The target was an RNA-binding S4 domain-containing protein from Sphingomonas.

Target sequence: MADSMRLDKFLWFARIVKTRSFAQAMAEQGHLRIDGRPIDRAAAPVRIGNILTFATHRGEVRTIRIEALPVRRGPPTEASACFQDLTPGN

Starting antibody Fv, numbered sequentially along each chain: VH: EVQLVESGGGLVQPGGSLRLSCAASGFTFSDYSMHWVRQAPGKGLEWVARISTSKGTTRYADSVKGRFTISADTSKNTAYLQMNSLRAEDTAVYYCARTLGKIRVRGDFFAYWGQGTLVTVSS VL: DIQMTQSPSSLSASVGDRVTITCRASQDIEERFVQFLAWYQQKPGKAPKLLIYWGWILQSGVPSRFSGSGSGTDFTLTISSLQPEDFATYYCQQFKSYPLTFGQGTKVEIK

Here is the predicted structure of the unmutated complex.
Amino acid sequence: MADSMRLDKFLWFARIVKTRSFAQAMAEQGHLRIDGRPIDRAAAPVRIGNILTFATHRGEVRTIRIEALPVRRGPPTEASACFQDLTPGN
Amino acid sequence: EVQLVESGGGLVQPGGSLRLSCAASGFTFSDYSMHWVRQAPGKGLEWVARISTSKGTTRYADSVKGRFTISADTSKNTAYLQMNSLRAEDTAVYYCARTLGKIRVRGDFFAYWGQGTLVTVSS
Amino acid sequence: DIQMTQSPSSLSASVGDRVTITCRASQDIEERFVQFLAWYQQKPGKAPKLLIYWGWILQSGVPSRFSGSGSGTDFTLTISSLQPEDFATYYCQQFKSYPLTFGQGTKVEIK
Repeated sequence: MADSMRLDKFLWFARIVKTRSFAQAMAEQGHLRIDGRPIDRAAAPVRIGNILTFATHRGEVRTIRIEALPVRRGPPTEASACFQDLTPGN
Repeated sequence: EVQLVESGGGLVQPGGSLRLSCAASGFTFSDYSMHWVRQAPGKGLEWVARISTSKGTTRYADSVKGRFTISADTSKNTAYLQMNSLRAEDTAVYYCARTLGKIRVRGDFFAYWGQGTLVTVSS
Repeated sequence: DIQMTQSPSSLSASVGDRVTITCRASQDIEERFVQFLAWYQQKPGKAPKLLIYWGWILQSGVPSRFSGSGSGTDFTLTISSLQPEDFATYYCQQFKSYPLTFGQGTKVEIK
């Protein structure tokens, strides 16, 4: 059984965003969905298998599936192993 | 500031030809796809054609295939629509449009539009 | 081809009203929780203006009273409190597959 972690920590640890404060802002501005559901809380729980959909500042959308819950903001190779990019049309 | 300026519209008889131009400025032209979208008087929007400015690959609506050719000249930051064998139903305002995101990112929706150029096909 | 059908074709509403416009695709335009739908506003004599993309993402500079929702084949544009400047025609557009197609438009008139 997979444990959960905070959305904002996942975004930061998995290097989806560069800072913890930006992770919190992204989650709270309504620019992200978990399994298609809108989220407005940085502390929302995420689990392995969840699909995150979010807008980037350049007007792109990304979709990722969580593959592992990181315990730290590690090197890029460790971070990239925590999710699979499912963004359509690449 | 992104700007798109269409030109080349006018009155033409059925069977005639026109070439539309879309002069682009304020962005790196080769990074984006360019599109033509038209709107007949009092009607809705109809997508016409697309070009990848870096690769030159094209797509067309069925209503214009074989008659219209989209092209781009990156040295002039200009896209073109060559319209041949014009018909009355081609009468419309023609907009050039640029996508929000760059070519390599999927997303053919249009953040930037020119003011349009009117093409009237009438005897 | 994916056909886009808007409803209603036109409506009249008062300033301050909540307005909803629907858009139905003839085929599923969602993939992996991503909606291949955009909304535009067009005022007479002007080019269309992008309001919403990817189904629910608000374009920069667009007032927060505009929002998009829906999934699969059924989508909604909502104006939470109609303002006088919102008099316009609204179009949805799918961009999942070529040819790119637009809804027929919904004209919003202010009483």

All structures and effects described here came from computational prediction, and none was confirmed by experiment.

The first design carried heavy-chain Arg106Tyr, in CDR-H3, where the arginine had grazed the target's Pro88 and Gly89. Against the starting baseline, the mutation was predicted to be harmful. Tyrosine rested on Gly89, but its rigid ring may have suited this loop less than a long, flexible, charged side chain.

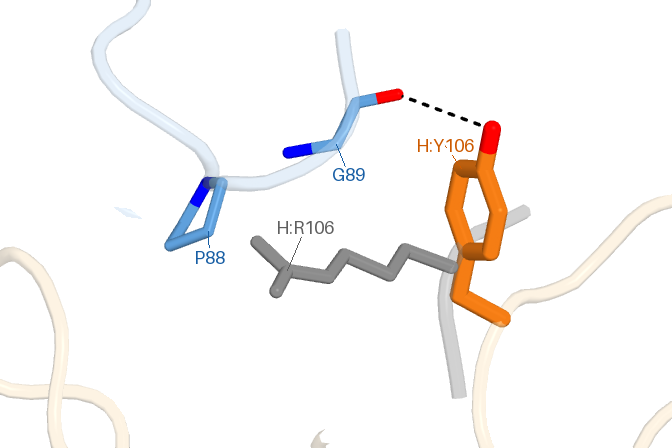
Heavy-chain Arg106Tyr near the target's Pro88 and Gly89, with the old side chain in gray, the new one in orange and target residues in blue. Dashes in these pictures mark polar contacts in a single prediction; the text goes by what most predictions agree on, which may be fewer bonds.

Heavy-chain Leu100Asn replaced a CDR-H3 leucine that lay against the target's Gly59. The prediction was that this would be harmful. Asparagine only brushed Arg58 and Gly59, suggesting that a smaller, polar group covered this turn poorly.

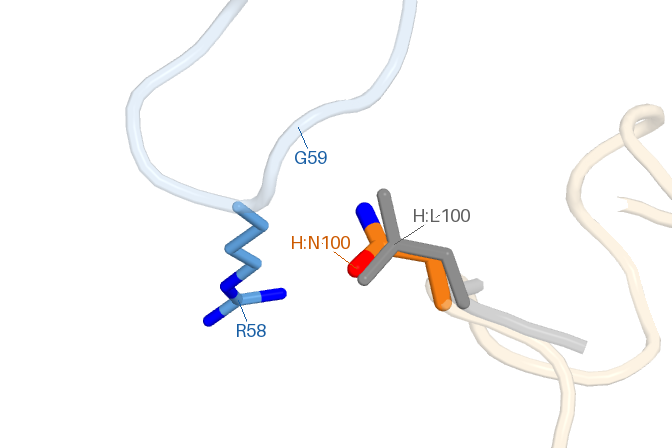
Heavy-chain Leu100Asn beside the target's Arg58 and Gly59.

In CDR-L1, light-chain Val34Pro altered a residue touching both Val61 and Pro88 of the target. It was predicted to be very harmful. The model could not place the antibody reliably, perhaps because proline restricted the backbone and disturbed that nonpolar bridge.

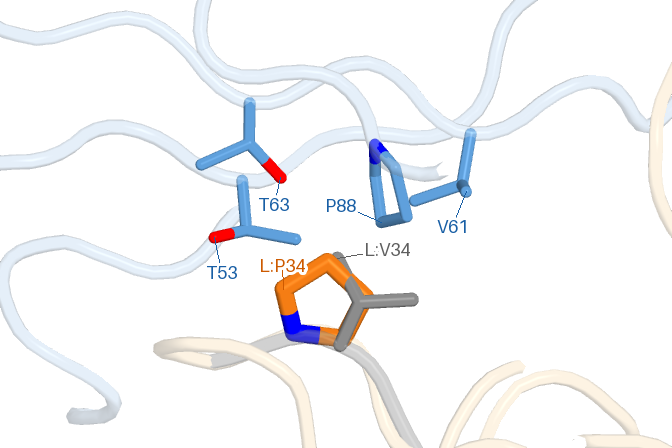
Light-chain Val34Pro with the target's Thr53, Val61, Thr63 and Pro88.

Light-chain Phe33Met changed the neighboring residue, which sat on the target's Ile51. This was predicted to be harmless, without a gain, and the baseline was kept. Methionine held Ile51 and reached Asp35, while heavy-chain Arg106 gained contacts with the target's Gly89 and Asn90. A flexible hydrophobic side chain apparently could stand in for the ring.

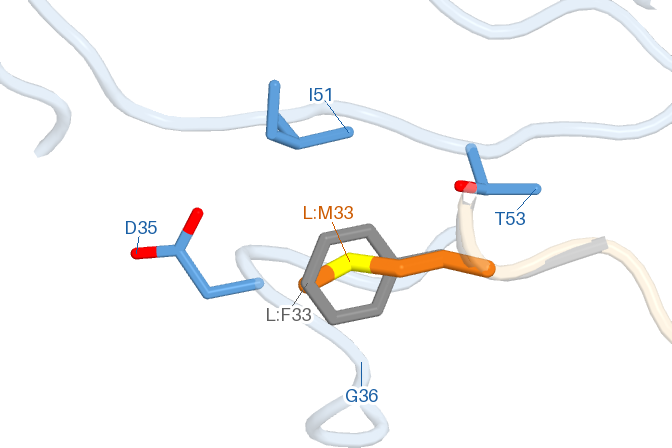
Light-chain Phe33Met with the target's Asp35, Gly36, Ile51 and Thr53.

Light-chain Trp54Val removed a CDR-L2 indole from the target's Val61. A very harmful effect was predicted. No dependable binding arrangement emerged, and valine was probably too small to fill the space.

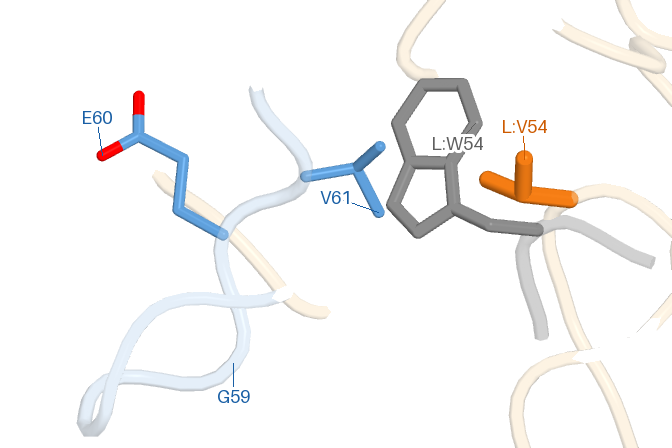
Light-chain Trp54Val near the target's Gly59, Glu60 and Val61.

Heavy-chain Val105Pro was combined with light-chain Glu31Thr. The valine had contacted the target's Glu60, and the glutamate its Pro88. Together they were predicted to be very harmful, and the antibody's position became uncertain. Proline may have distorted CDR-H3, but the two effects could not be separated.

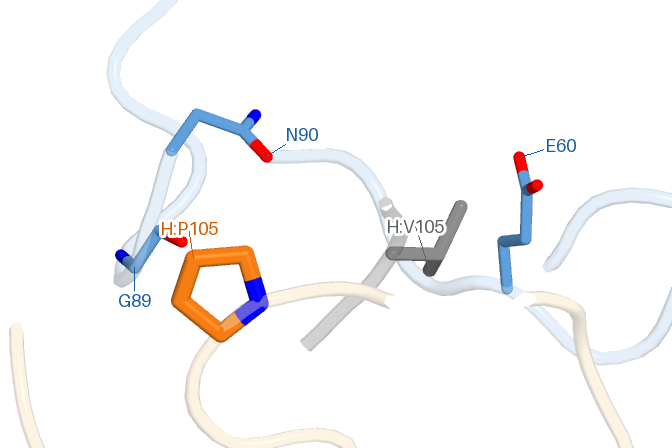
Heavy-chain Val105Pro, laid onto the earlier design's pose, with the target's Glu60, Gly89 and Asn90.

Light-chain Phe33Met returned alongside light-chain Phe36Ile, replacing rings that touched the target's Ile51 and Pro88, respectively. This design was predicted to be harmful, and its modelled complex was unreliable. Since Met33 alone had been tolerated, suspicion fell on the loss of Phe36, as aromatic faces stack well against proline.

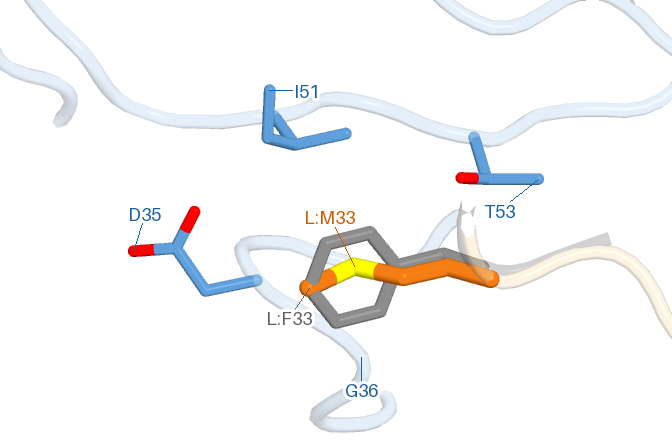
Light-chain Phe33Met with the target's Asp35, Gly36, Ile51 and Thr53.

Heavy-chain Val105Thr and light-chain Glu31Arg revisited the residues facing the target's Glu60 and Pro88. The pair was predicted to be harmless but brought no benefit and was not retained. Threonine, shaped much like valine, stayed against Glu60, while arginine only skimmed Pro88. The negative charge at light-chain position 31 seemed dispensable.

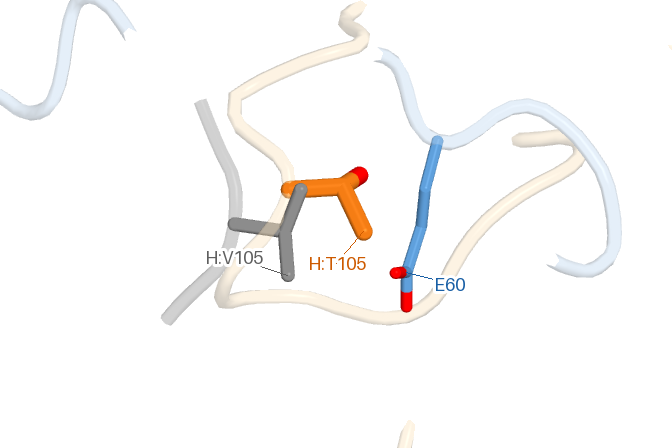
Heavy-chain Val105Thr beside the target's Glu60.

Light-chain Glu31Asp shortened the acidic side chain lying on the target's Pro88. The prediction was again a harmless change, leaving the baseline in place. Aspartate preserved the contact, so the exact length appeared to matter little.

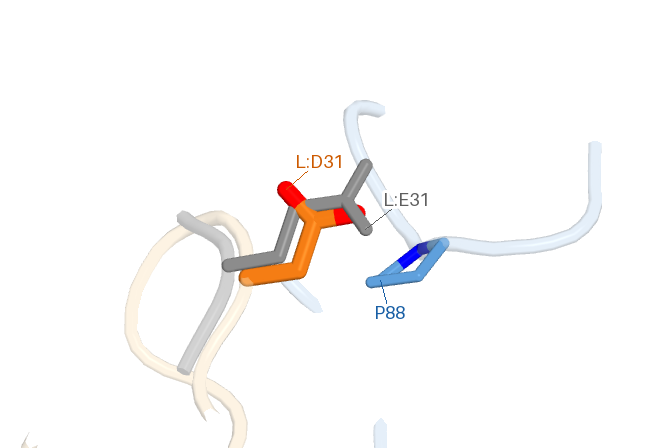
Light-chain Glu31Asp beside the target's Pro88.

Light-chain Arg32Gln replaced a CDR-L1 arginine that leaned on the target's Leu86 and hydrogen-bonded to its backbone. It was predicted to be harmless, with no advantage, and was set aside. Glutamine made only glancing contacts with Thr53, Thr63, Leu86 and Pro88, while heavy-chain Arg106 reached the target's Asn90. The lost hydrogen bond may have contributed little, or been offset.

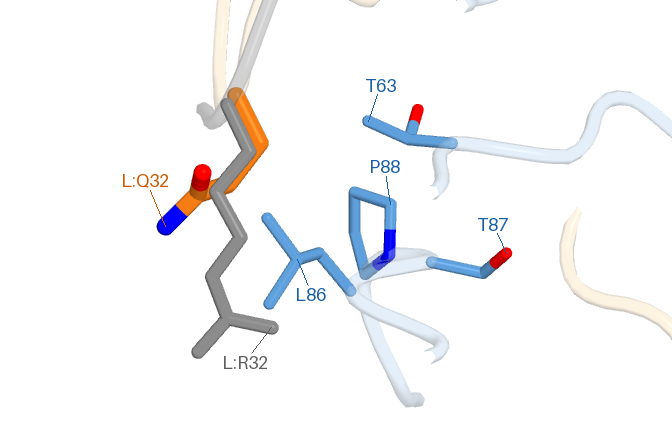
Light-chain Arg32Gln with the target's Thr63, Leu86, Thr87 and Pro88.

Light-chain Ile57Phe enlarged a CDR-L2 residue that touched the target's Ala55. This mutation was predicted to be helpful and entered the baseline. The ring spread across His31, Ala55, Thr56 and His57. Light-chain Tyr53 also gained a hydrogen bond to the target's Thr56 backbone, and light-chain Ser60 one to its His57. The broader side chain likely filled unused space and settled its neighbors.

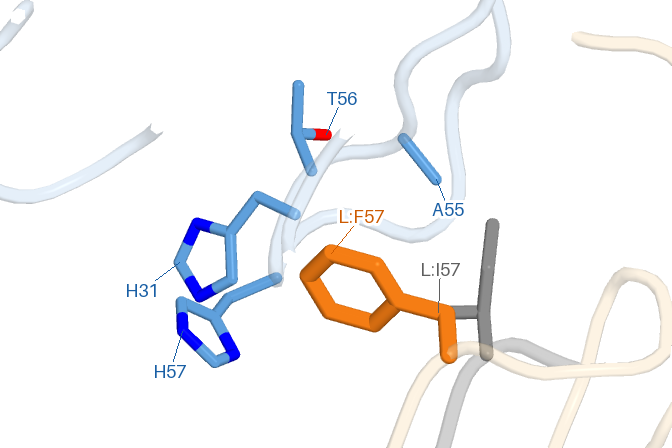
Light-chain Ile57Phe with the target's His31, Ala55, Thr56 and His57.

Heavy-chain Gly101Ser and light-chain Leu58Asn changed residues that had only brushed the target's Arg58 and His57, respectively. The combination was predicted to be helpful, and both mutations joined the baseline. Ser101 hydrogen-bonded to the target's Gly59 backbone, and the backbone of Asn58 to the target's His31. Light-chain Phe57 shifted toward the target's Thr53, away from Thr56 and His57. The new polar contacts may explain the gain, though neither mutation was tested alone.

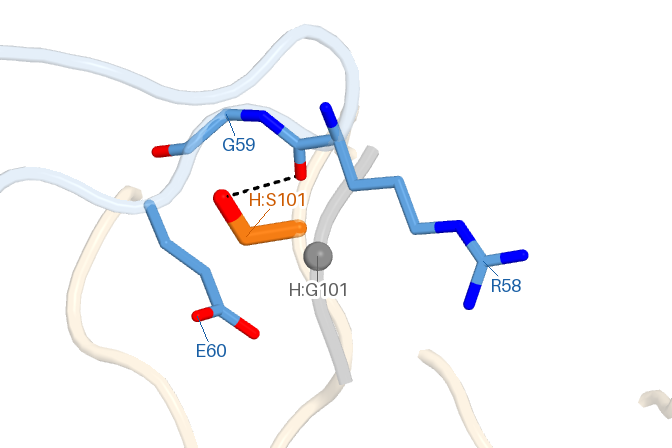
Heavy-chain Gly101Ser with the target's Arg58, Gly59 and Glu60.

Light-chain Phe33Leu and Phe57Ile exchanged two rings for branched side chains. Phe33 had touched the target's Ile51 and Leu86, and Phe57 its His31, Thr53, Phe54 and Ala55. The pair was predicted to be harmful. Leu33 met Asp35 and Ile51, but Ile57 retained only Ala55, and light-chain hydrogen bonds to the target's His31, Arg33 and Thr56 disappeared. Undoing the earlier gain at position 57 was the likelier cause, although Leu33 could have contributed.

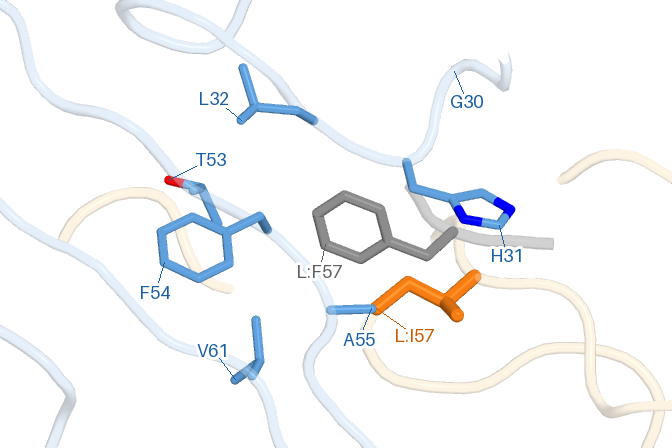
Light-chain Phe57Ile with the target's Gly30, His31, Leu32, Thr53, Phe54, Ala55 and Val61.

Light-chain Trp54Leu and Trp56Asn replaced both CDR-L2 tryptophans. Trp54 had covered the target's Val61 and hydrogen-bonded to its Gly59 backbone, while Trp56 lay against Arg33, Gly36 and Thr53. The result was predicted to be very harmful, with no trustworthy placement of the antibody. This echoed Trp54Val and suggested a need for the indole at position 54, leaving the role of Trp56 unresolved.

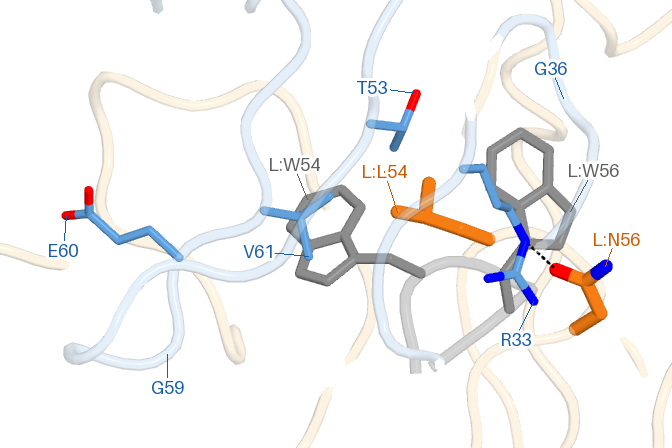
Light-chain Trp54Leu and Trp56Asn with the target's Arg33, Gly36, Thr53, Gly59, Glu60 and Val61.

Light-chain Glu31Ile substituted a hydrocarbon side chain for the glutamate on the target's Pro88. A helpful effect was predicted, and this design became the baseline. Isoleucine kept the contact, while light-chain Phe33 traded the target's Leu86 for Asp35 and Gly36. The nonpolar proline ring probably suited isoleucine better than the charged residues tried there.

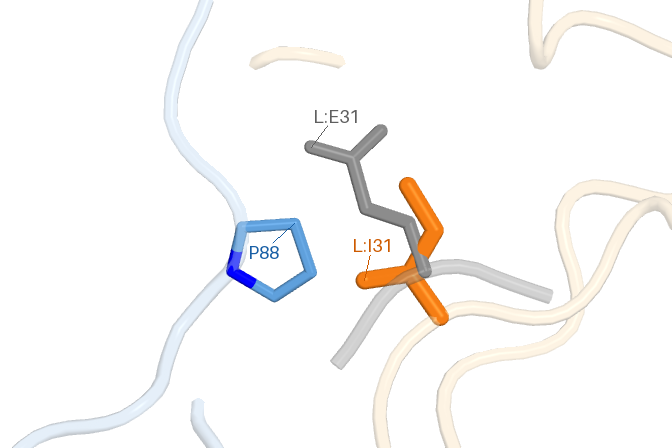
Light-chain Glu31Ile beside the target's Pro88.

Light-chain Phe33Ser came with the light-chain framework mutation Tyr53Arg. Phe33 had contacted the target's Asp35, Gly36 and Ile51, and Tyr53 had lain on Gly59 while hydrogen-bonding to the Thr56 backbone. These mutations were predicted to be very harmful. Serine scarcely reached Ile51, Thr53 and Thr63, and arginine kept the hydrogen bond but lost Gly59. Reduced packing at either site, or both, probably accounted for it.

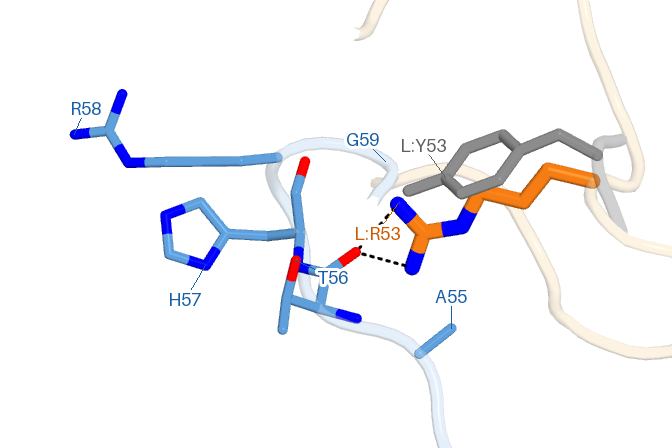
Light-chain Tyr53Arg with the target's Ala55, Thr56, His57, Arg58 and Gly59.

Heavy-chain Leu100Pro was paired with light-chain Ser60Tyr. The leucine had rested on the target's Arg58 and Gly59, and the serine had hydrogen-bonded to its His57. The model predicted this design to be harmful. Proline only grazed Arg58, and tyrosine found no lasting partner. Both positions lost their hold on the same turn, so either might have been responsible.

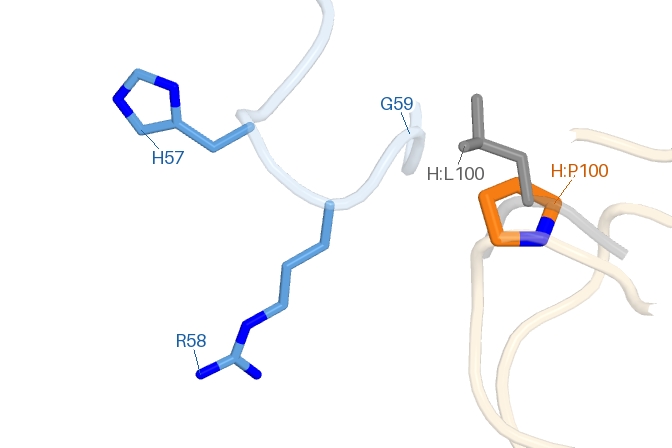
Heavy-chain Leu100Pro with the target's His57, Arg58 and Gly59.

Heavy-chain Phe109Tyr added a hydroxyl to a CDR-H3 ring lying against the target's Gly59. This was predicted to be very harmful. Tyrosine hydrogen-bonded to the Gly59 backbone, but heavy-chain Ser101 lost its packing there and heavy-chain Arg106 lost its bond to the target's Gly89. Accommodating the hydroxyl may have displaced CDR-H3, costing more than the new bond returned.

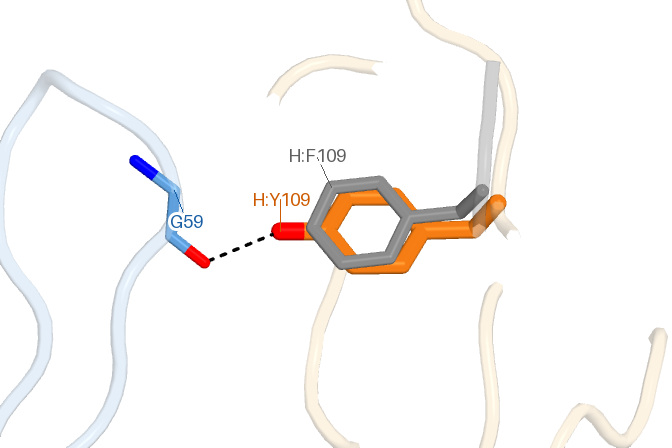
Heavy-chain Phe109Tyr beside the target's Gly59.

The best design carried heavy-chain Gly101Ser and light-chain Glu31Ile, Ile57Phe and Leu58Asn. It was predicted to bind far better than the starting antibody, with a confidently modelled interface.

Final sequence: VH: EVQLVESGGGLVQPGGSLRLSCAASGFTFSDYSMHWVRQAPGKGLEWVARISTSKGTTRYADSVKGRFTISADTSKNTAYLQMNSLRAEDTAVYYCARTLSKIRVRGDFFAYWGQGTLVTVSS VL: DIQMTQSPSSLSASVGDRVTITCRASQDIEIRFVQFLAWYQQKPGKAPKLLIYWGWFNQSGVPSRFSGSGSGTDFTLTISSLQPEDFATYYCQQFKSYPLTFGQGTKVEIK

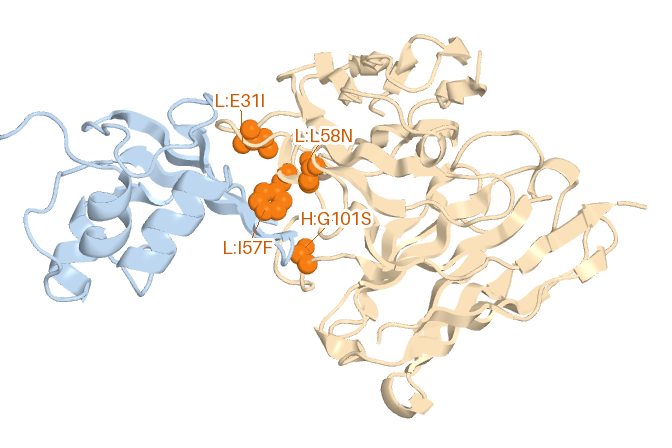
The final complex, with the target in pale blue, the binder in pale orange and side chains that differ from the start as orange spheres.

Overall, the predictions favored close, largely aromatic packing around the target's Ala55 to Val61 segment. Light-chain Trp54 covered Val61, light-chain Phe57 spanned His31 and Ala55 to His57, and heavy-chain Leu100 and Phe109 enclosed Gly59 together with light-chain Tyr53. Small polar residues, heavy-chain Ser101 and light-chain Ser60, fitted alongside them.

At the target's Pro88, the predictions favored nonpolar light-chain residues: Ile31, Val34 and probably the ring of Phe36. The target's Ile51 accepted phenylalanine or methionine at light-chain position 33, and its Gly89 and Asn90 were better served by arginine than tyrosine at heavy-chain position 106. Light-chain position 32 tolerated glutamine, and heavy-chain position 105 appeared to tolerate threonine.

The predictions argued against shrinking light-chain Trp54 or Phe57, and against polar replacements for heavy-chain Leu100 or Phe109, even when a hydrogen bond was gained. Every design that introduced proline into a contacting loop also fared worse, although only light-chain Val34Pro tested this alone.